# Side-chain requirements of a minibinder for a PqqD family protein

The target was a PqqD family protein from the Bacteroidota/Chlorobiota group. The site examined comprised β-strands and neighbouring helices and loops, with a mixture of hydrophobic and charged side chains.

Target sequence: MEMFKKKNIYEGLNLLDLKPVRTFEFVIQDDYKVTLLIPKFRDKILGKYLQPIIKKKFFKVKLDTLGSFVWLNCDGQTTVRELAEKLKKQFGDAAEPADERVARFIQQLYRGDCITFNI

Starting 68-residue minibinder: QDPAEWASYDEEDLQELLRAFARVIESVPDDAEAERVYEEFLSSGLGALRSELRREYREAMRRRRERQ

Structure prediction before any mutation:
């Protein structure tokens, strides 16, 4: 057993079968795009170097049309696989390759603490 | 492929972040520490801003050297 890294509680699970759950507040803009409200003190680098300088409580991250659709469907009941299928159905060729792009986006959201997963 | 796909920082927040980063780079004791800080930013969740951080780093280091 190799114990060089912190254990991932999702070890051994296929990402495509996980059900993402939103963990941060967000707003839906007039054009139906989502803006994420990311608390600044959850990011290690922001806390270490930037806390004494930056006064805002949140950073805003704007999602485009495809990202907003995926985010809004991260309801804890929809698998990553289903998210990709929904994206393809809604946007067609514009979403391709949907499986890879959705999986990558979900991993980015997870690394940023924007989501967790129901198993 | 691109970590920034489908998402971007708000422009005003991005500029505030980049200005704060530059101030940190200019405030450290020496160039070796500045480089270590820069690498730490690139290896973090802020690595998606690699191009912006690189540009700000070069400008901040130019300003450091001009004051010497």
């Amino acid at each position: 057993m190799e114990m060089f890294k912190k254990k991932n509680i999702y070890e051994g699970l296929n990402l495509l079968d996980l059900k993402p759950v939103r963990t941060f507040e967000f707003v839906i803009q007039d054009d139906y795009k989502v803006t994420l409200l990311i608390p600044k003190f959850r990011d290690k680098i922001l806390g270490k170097y930037l806390q004494p300088i930056i006064k805002k409580k949140f950073f805003k991250v704007k999602l485009d049309t495809l990202g907003s659709f995926v985010w809004l469907n991260c309801d804890g009941q929809t698998t990553v696989r289903e998210l990709a299928e929904k994206l393809k159905k809604q946007f067609g060729d514009a979403a391709e390759p949907a499986d890879e792009r959705v999986a990558r986006f979900i991993q980015q959201l997870y690394r940023g603490d924007c989501i967790t997963f129901n198993i | 492929q691109d970590p920034a796909e489908w998402a971007s920082y708000d422009e005003e927040d991005l500029q505030e972040l980049l200005r704060a980063f530059a101030r940190v780079i200019e405030s450290v004791p020496d160039d070796a520490e500045a480089e270590r800080v820069y690498e730490e930013f690139l290896s973090s969740g802020l690595g998606a801003l690699r191009s912006e951080l690189r540009r700000e780093y070069r400008e901040a280091m130019r300003r450091r050297r001009e004051r010497q």

Each design was made from the best one so far, called the template, and replaced it only if it ranked higher. All structures and binding effects described here came from computation rather than experiment.

## The N-terminal loop, strand and adjoining helices

The first design combined P3K+A4S in the N-terminal loop with E16F in helix 1. The starting binder had no reliable pose, so the original residues had no assignable contacts. These substitutions did not appreciably alter predicted affinity, and the placement remained uncertain.

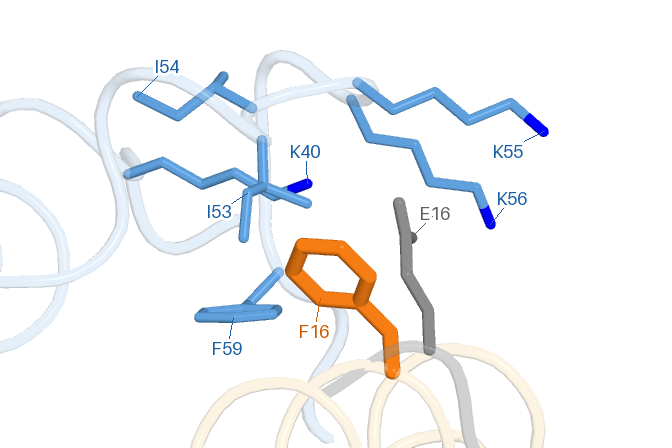
Binder substitution E16F, with the old side chain in gray, the new one in orange and target residues, including I54, K56 and F59, in blue. Only one of the repeated predictions is pictured each time, with dashes for its possible hydrogen bonds; only those that persist from model to model count as bonds in the text.

P3A+A4S+E5G+E40Y altered the same loop together with helix 2, again without known contacts. This binder was predicted to engage the target about as tightly as the template did, and it too lacked a dependable pose.

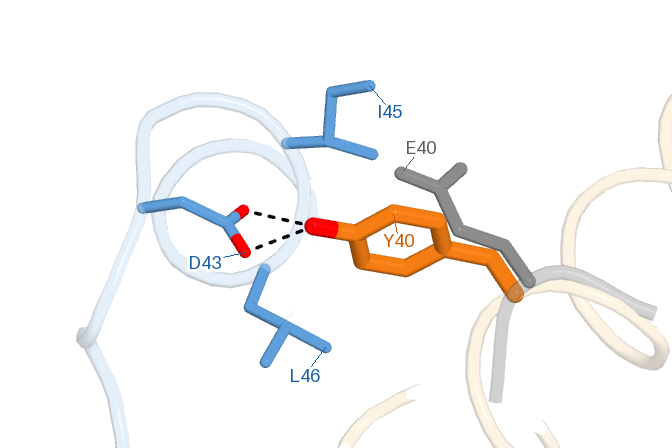
E40Y near target D43, I45 and L46, with the old binder laid onto the new pose.

Q1K+Y9I changed the first residue and the short strand of the still unplaced binder. Introducing the pair raised predicted binding, and this design became the template. In the pose that emerged, binder K1 formed a salt bridge with target D64, and binder I9 rested against target F59. Either contact may have helped to settle the binder.

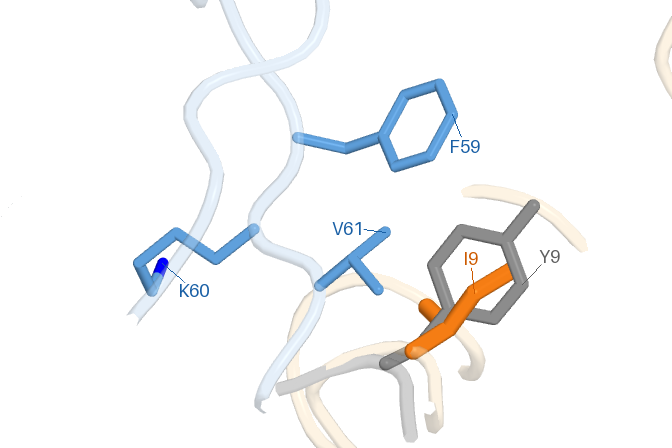
Y9I beside target F59, K60 and V61.

I9Y+S43D replaced the isoleucine lying on target F59 and a helix 2 serine with no consistent partner. The modelled interaction suffered, and the pose became uncertain again. The restored tyrosine, the added negative charge or both could have been responsible.

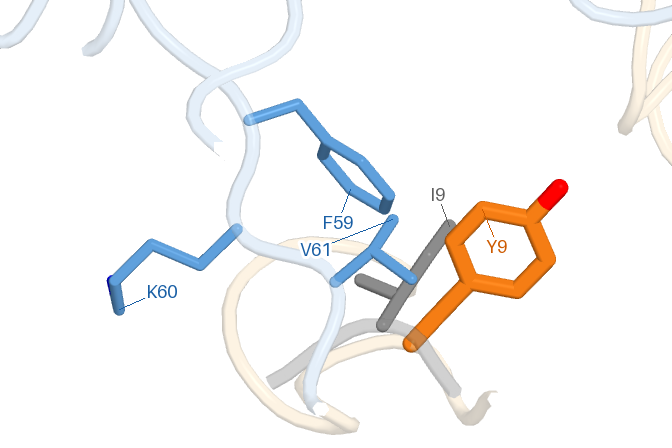
I9Y beside target F59, K60 and V61.

I9Q+D13V+F41V+L46M altered four interface residues. Binder I9 and D13 lay against target F59, and D13 also bonded to the backbone and side chain of target K60. Binder F41 covered target L46, Y49 and L50, while binder L46 met target L46. The model suggested that these substitutions severely hindered recognition, leaving no reliable pose. Polar anchoring and hydrophobic packing were probably weakened together.

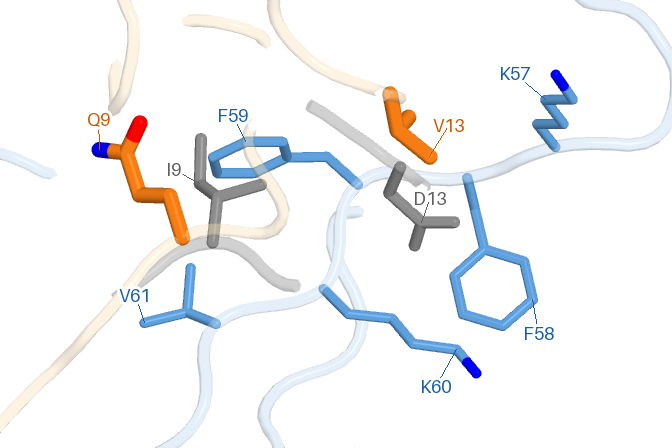
D13V and I9Q along target residues K57 to V61.

In S8R+I9Y+E16L+D31E, the outgoing S8 shared a backbone hydrogen bond with target K62, and I9 touched target F59. Binder E16 paired with target K40 and lay on target I54, whereas D31 had no steady partner. The change increased predicted affinity and was carried forward. Binder R8 kept the backbone bond, Y9 spanned target F59 and V61, L16 met target I54 and K56, and L17 now reached target F59. Broader hydrophobic contact was a plausible cause, although no substitution was isolated. Tyrosine at position 9 was evidently acceptable in this setting.

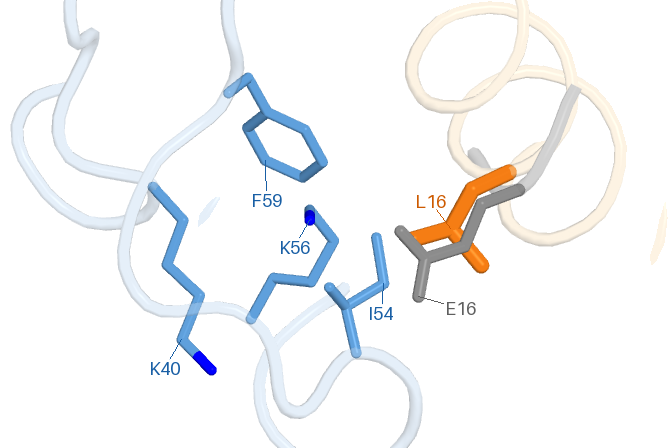
E16L among target K40, I54, K56 and F59.

## Helix 2 and the region around target D43

E40H replaced a glutamate that lay against target I45 and Y49 and hydrogen-bonded to the latter. The binder bearing it was predicted to engage the target about as tightly as the template did. H40 bonded to target D43 and contacted target I45 and L46, while binder E33 took over the bond to Y49. Contacts lost by binder F41, G45 and L46 may have offset these gains.

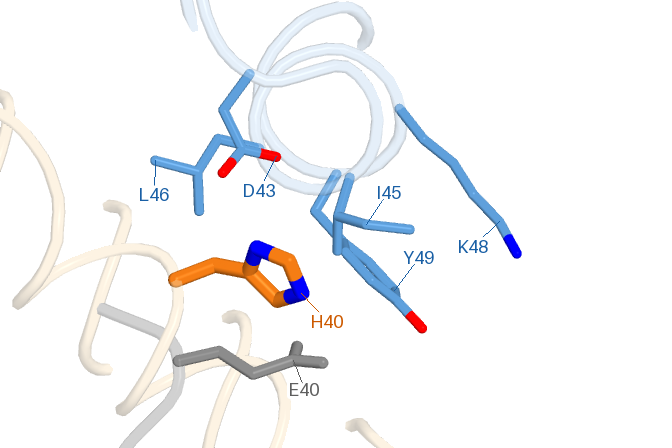
E40H with target D43, I45, L46 and Y49.

E5R+S44T+G45L involved peripheral residues: binder E5 grazed target D64, S44 grazed target D43, and the backbone of G45 bonded to that same aspartate. Introducing them left predicted binding essentially intact. T44 settled against target F41 and L46, but L45 found no lasting partner. Binder V28 and E33 gained contact with target Y49 as the salt bridges of binder K1 and D2 disappeared, suggesting an even exchange.

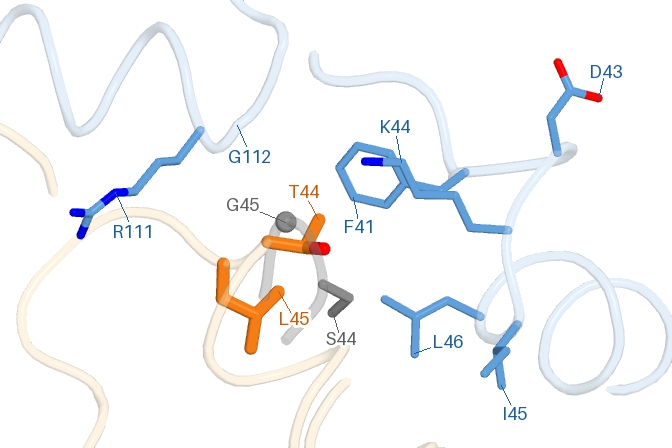
S44T and G45L near target F41, D43, L46 and R111.

## The strand edge and the helical body

D10E lengthened a residue that paired with the backbone of target K60 and formed a salt bridge with target K62. The computed interaction was largely unaffected. E10 preserved the backbone bond and the packing against both lysines, although its salt bridge was lost, as was that between binder D13 and target K60. Backbone pairing therefore seemed more important here than these ion pairs.

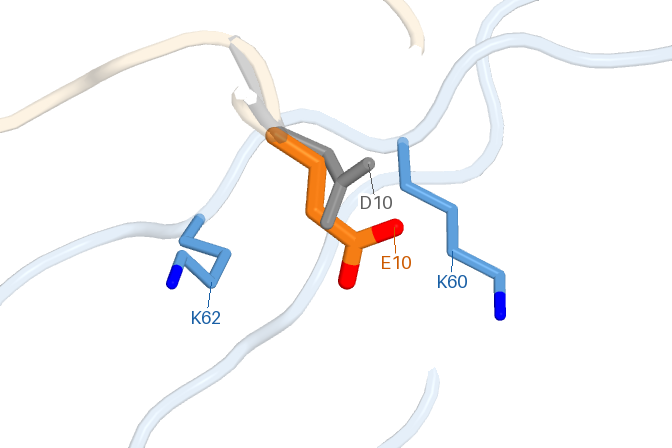
D10E beside target K60 and K62.

F21V shortened a helix 1 residue that only brushed target L50. The model suggested that it greatly hindered recognition. V21 brushed L50 just as lightly, so direct contact did not explain the result. Elsewhere, binder K1 lost its salt bridge, and D13 lost both its packing on target F59 and its ion pair with target K60. The phenylalanine may have supported the binder's own core and so positioned other residues.

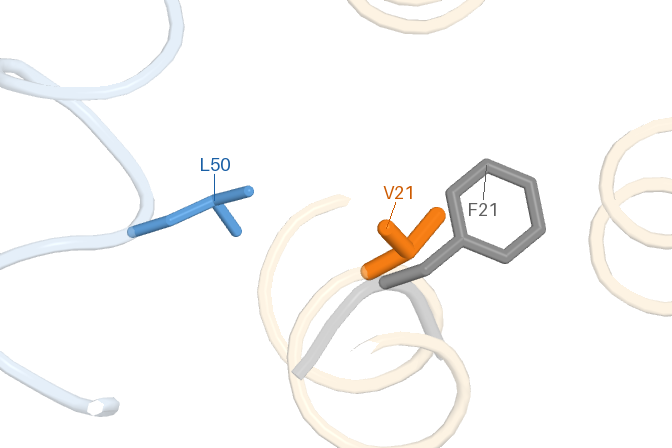
F21V near target L50.

S44K placed lysine at the helix 2 position where serine had grazed target D43. The substitution increased predicted affinity and entered the template. K44 formed salt bridges with target D43 and D113, and contacts with target Y49 shifted from binder E40 and F41 to V28 and E33. A long, positive side chain probably suited the space between the two aspartates, offering charge pairing that neither serine nor threonine could supply.

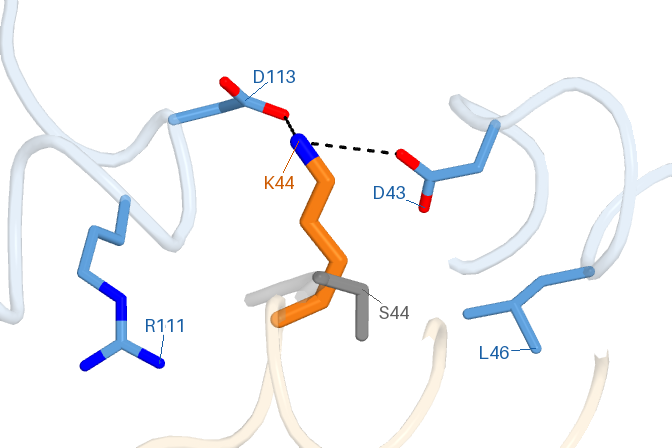
S44K with target D43, L46, R111 and D113, with the old binder laid onto the new pose.

## Contacts with the target's strand and flanking helices

A7G+L16E+E33N+E40H spanned the interface. Binder A7 lightly touched target V61 to L63 and F105, L16 lay on target K56 and F59, and E33 bonded to target Y49. Binder E40 contacted target I45 and L46, close to the like charge of target D43. This design was predicted to engage the target far less tightly than the template did, and it could not be placed reliably. Because E40H alone had been tolerated earlier, likelier causes were a more flexible strand, renewed charge at position 16 or the shorter residue at 33.

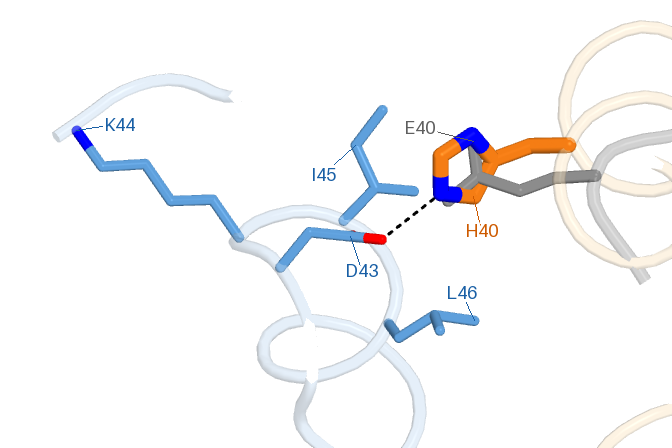
E40H beside target D43, K44, I45 and L46.

A7F+D10F+R23I replaced the lightly contacting alanine, the aspartate paired with target K60 and K62, and an arginine resting on target I53. Introducing these hydrophobic residues sharply lowered predicted binding, and no trustworthy pose remained. Bulky rings in and beside the binder's strand may have obstructed backbone pairing, although R23I could also have contributed.

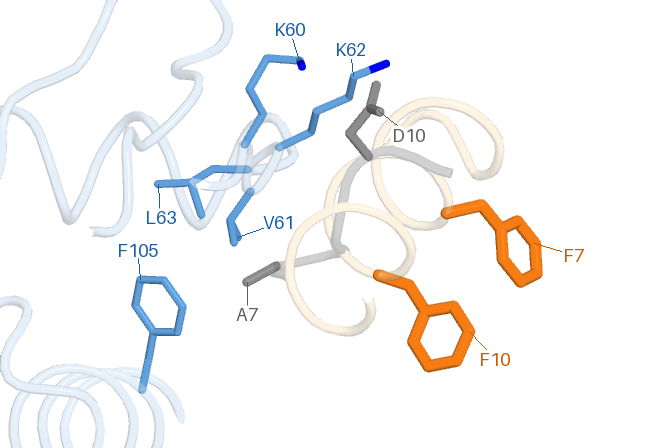
D10F and A7F near target K60 to L63 and F105, with the variant laid onto the template's pose.

In P3A+P29Y+E33T+E40N, the original P3 lay against target R101, R104 and F105. Binder P29 skimmed target Y49, E33 bonded to it, and E40 contacted target D43, I45 and L46. The modelled interaction suffered. A3 and T33 made only glancing contacts, Y29 had no steady partner, and N40 retained target I45 and L46. Binder K1 and K44 each lost a salt bridge. These losses apparently outweighed additional packing by binder W6 and K44.

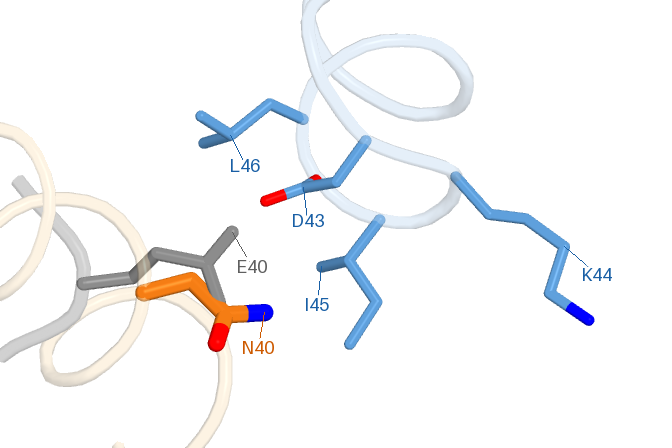
E40N beside target D43, K44, I45 and L46.

K1T+D10L+R23W removed the side chains that formed salt bridges with target D64 and K62, along with the arginine on target I53. The model suggested a severe loss of recognition, with no dependable pose. This was the second such result from hydrophobic residues at both 10 and 23. Position 10 plausibly needed a polar residue beside the target's lysines, but its effect was not separable.

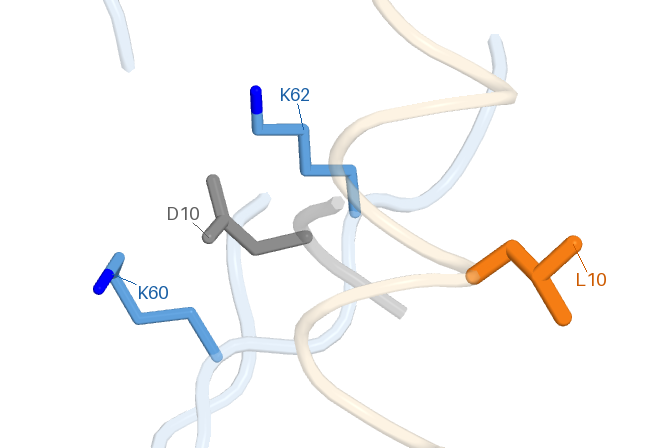
D10L near target K60 and K62, with the variant laid onto the template's pose.

## The N-terminal loop and the helix faces

A4H+E40R changed an alanine at the edge of target Q108 and the glutamate beside target D43. Predicted affinity was about the same. H4 remained peripheral, while R40 formed a salt bridge with target D43 and binder K44 lost its own. The two positive residues probably competed for one partner.

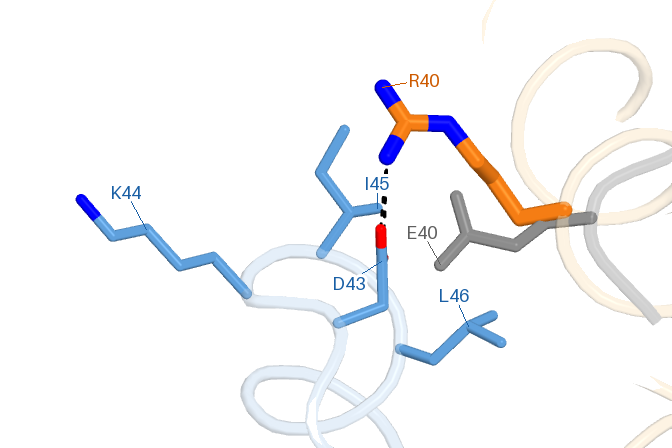
E40R beside target D43, K44, I45 and L46.

P3V+E5G+R23Q replaced the proline on target R101, R104 and F105, the glutamate grazing target D64, and the arginine on target I53. This binder was predicted to engage the target more tightly than the template did, and succeeded it. V3 retained target R101 and R104, while G5 and Q23 kept their predecessors' contacts. Binder W6 reached target L87, and new hydrogen bonds joined binder D2 to target R101 and binder K44 to target R111. Binder K1 and D2 lost their salt bridges, however. A more adaptable loop may have seated W6 better, though no single substitution could be credited.

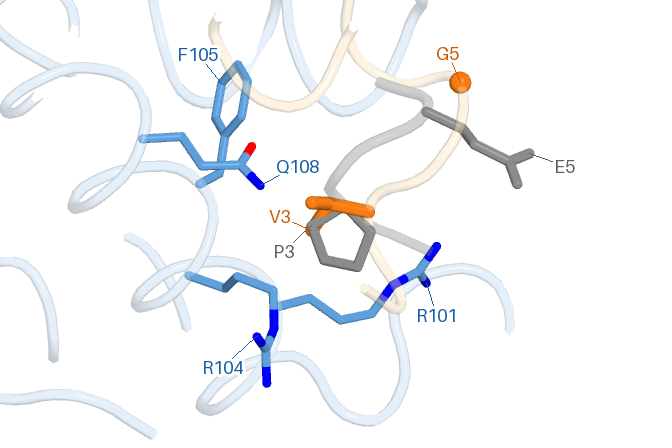
P3V and E5G with target R101, R104, F105 and Q108.

In Q23M+R36H+V37Y+S43Q, the outgoing Q23 and V37 rested on target I53 and Y49, respectively. Binder R36 skimmed target I45, and S43 skimmed target R111 and G112. Introducing the set greatly lowered predicted binding. M23 and Q43 kept similar contacts, H36 had no steady partner, and Y37 lay on target I45 and L46. Binder E33 lost its hold on target Y49, suggesting that the larger residue at 37 had displaced helix 2.

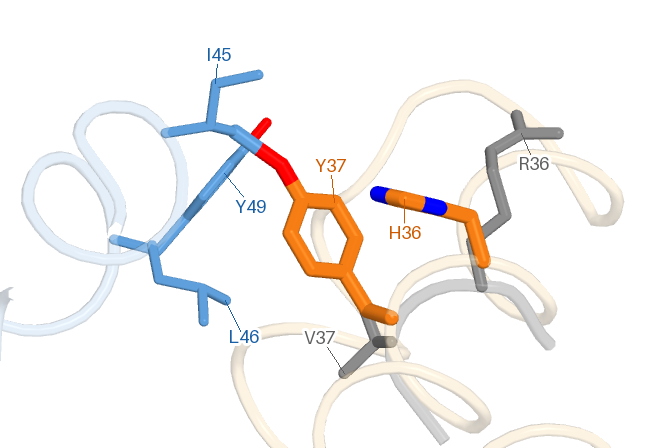
V37Y and R36H near target I45, L46 and Y49.

## The assembled interface

The best design was the template produced by P3V+E5G+R23Q. It carried Q1K+P3V+E5G+S8R+E16L+R23Q+D31E+S44K relative to the starting binder, ranked far above it and had a confidently predicted interface.

Final sequence: KDVAGWARYDEEDLQLLLRAFAQVIESVPDEAEAERVYEEFLSKGLGALRSELRREYREAMRRRRERQ

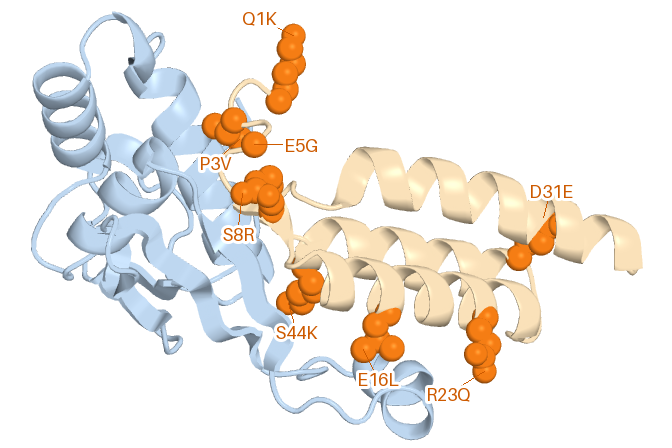
The final complex, with the target in pale blue, the binder in pale orange and side chains that differ from the start as orange spheres.

Overall, the predictions favored a binder whose backbone at positions 6, 8 and 10 paired with target D64, K62 and K60. Along this stretch, the best design had a large aromatic residue, W6, against target L66, L87 and F105, and acidic residues at 10 and 13 beside the target's lysines. Hydrophobic side chains at binder 9, 16 and 17 covered target V61, K56 and F59.

On helix 2, the clearest preference was for lysine at 44, near target D43 and D113. The favored arrangement also kept binder E33 and a compact V37 on target Y49, and binder F41 on target L46 and L50, whereas position 40 tolerated either charge. The predictions argued against shrinking binder F21, despite its slight contact with the target. Less certainly, because the substitutions came in groups, they disfavored hydrophobic residues at 10, 13 and 23, glycine or a bulky ring at 7, shorter side chains at 33 and 41, and a large aromatic residue at 37.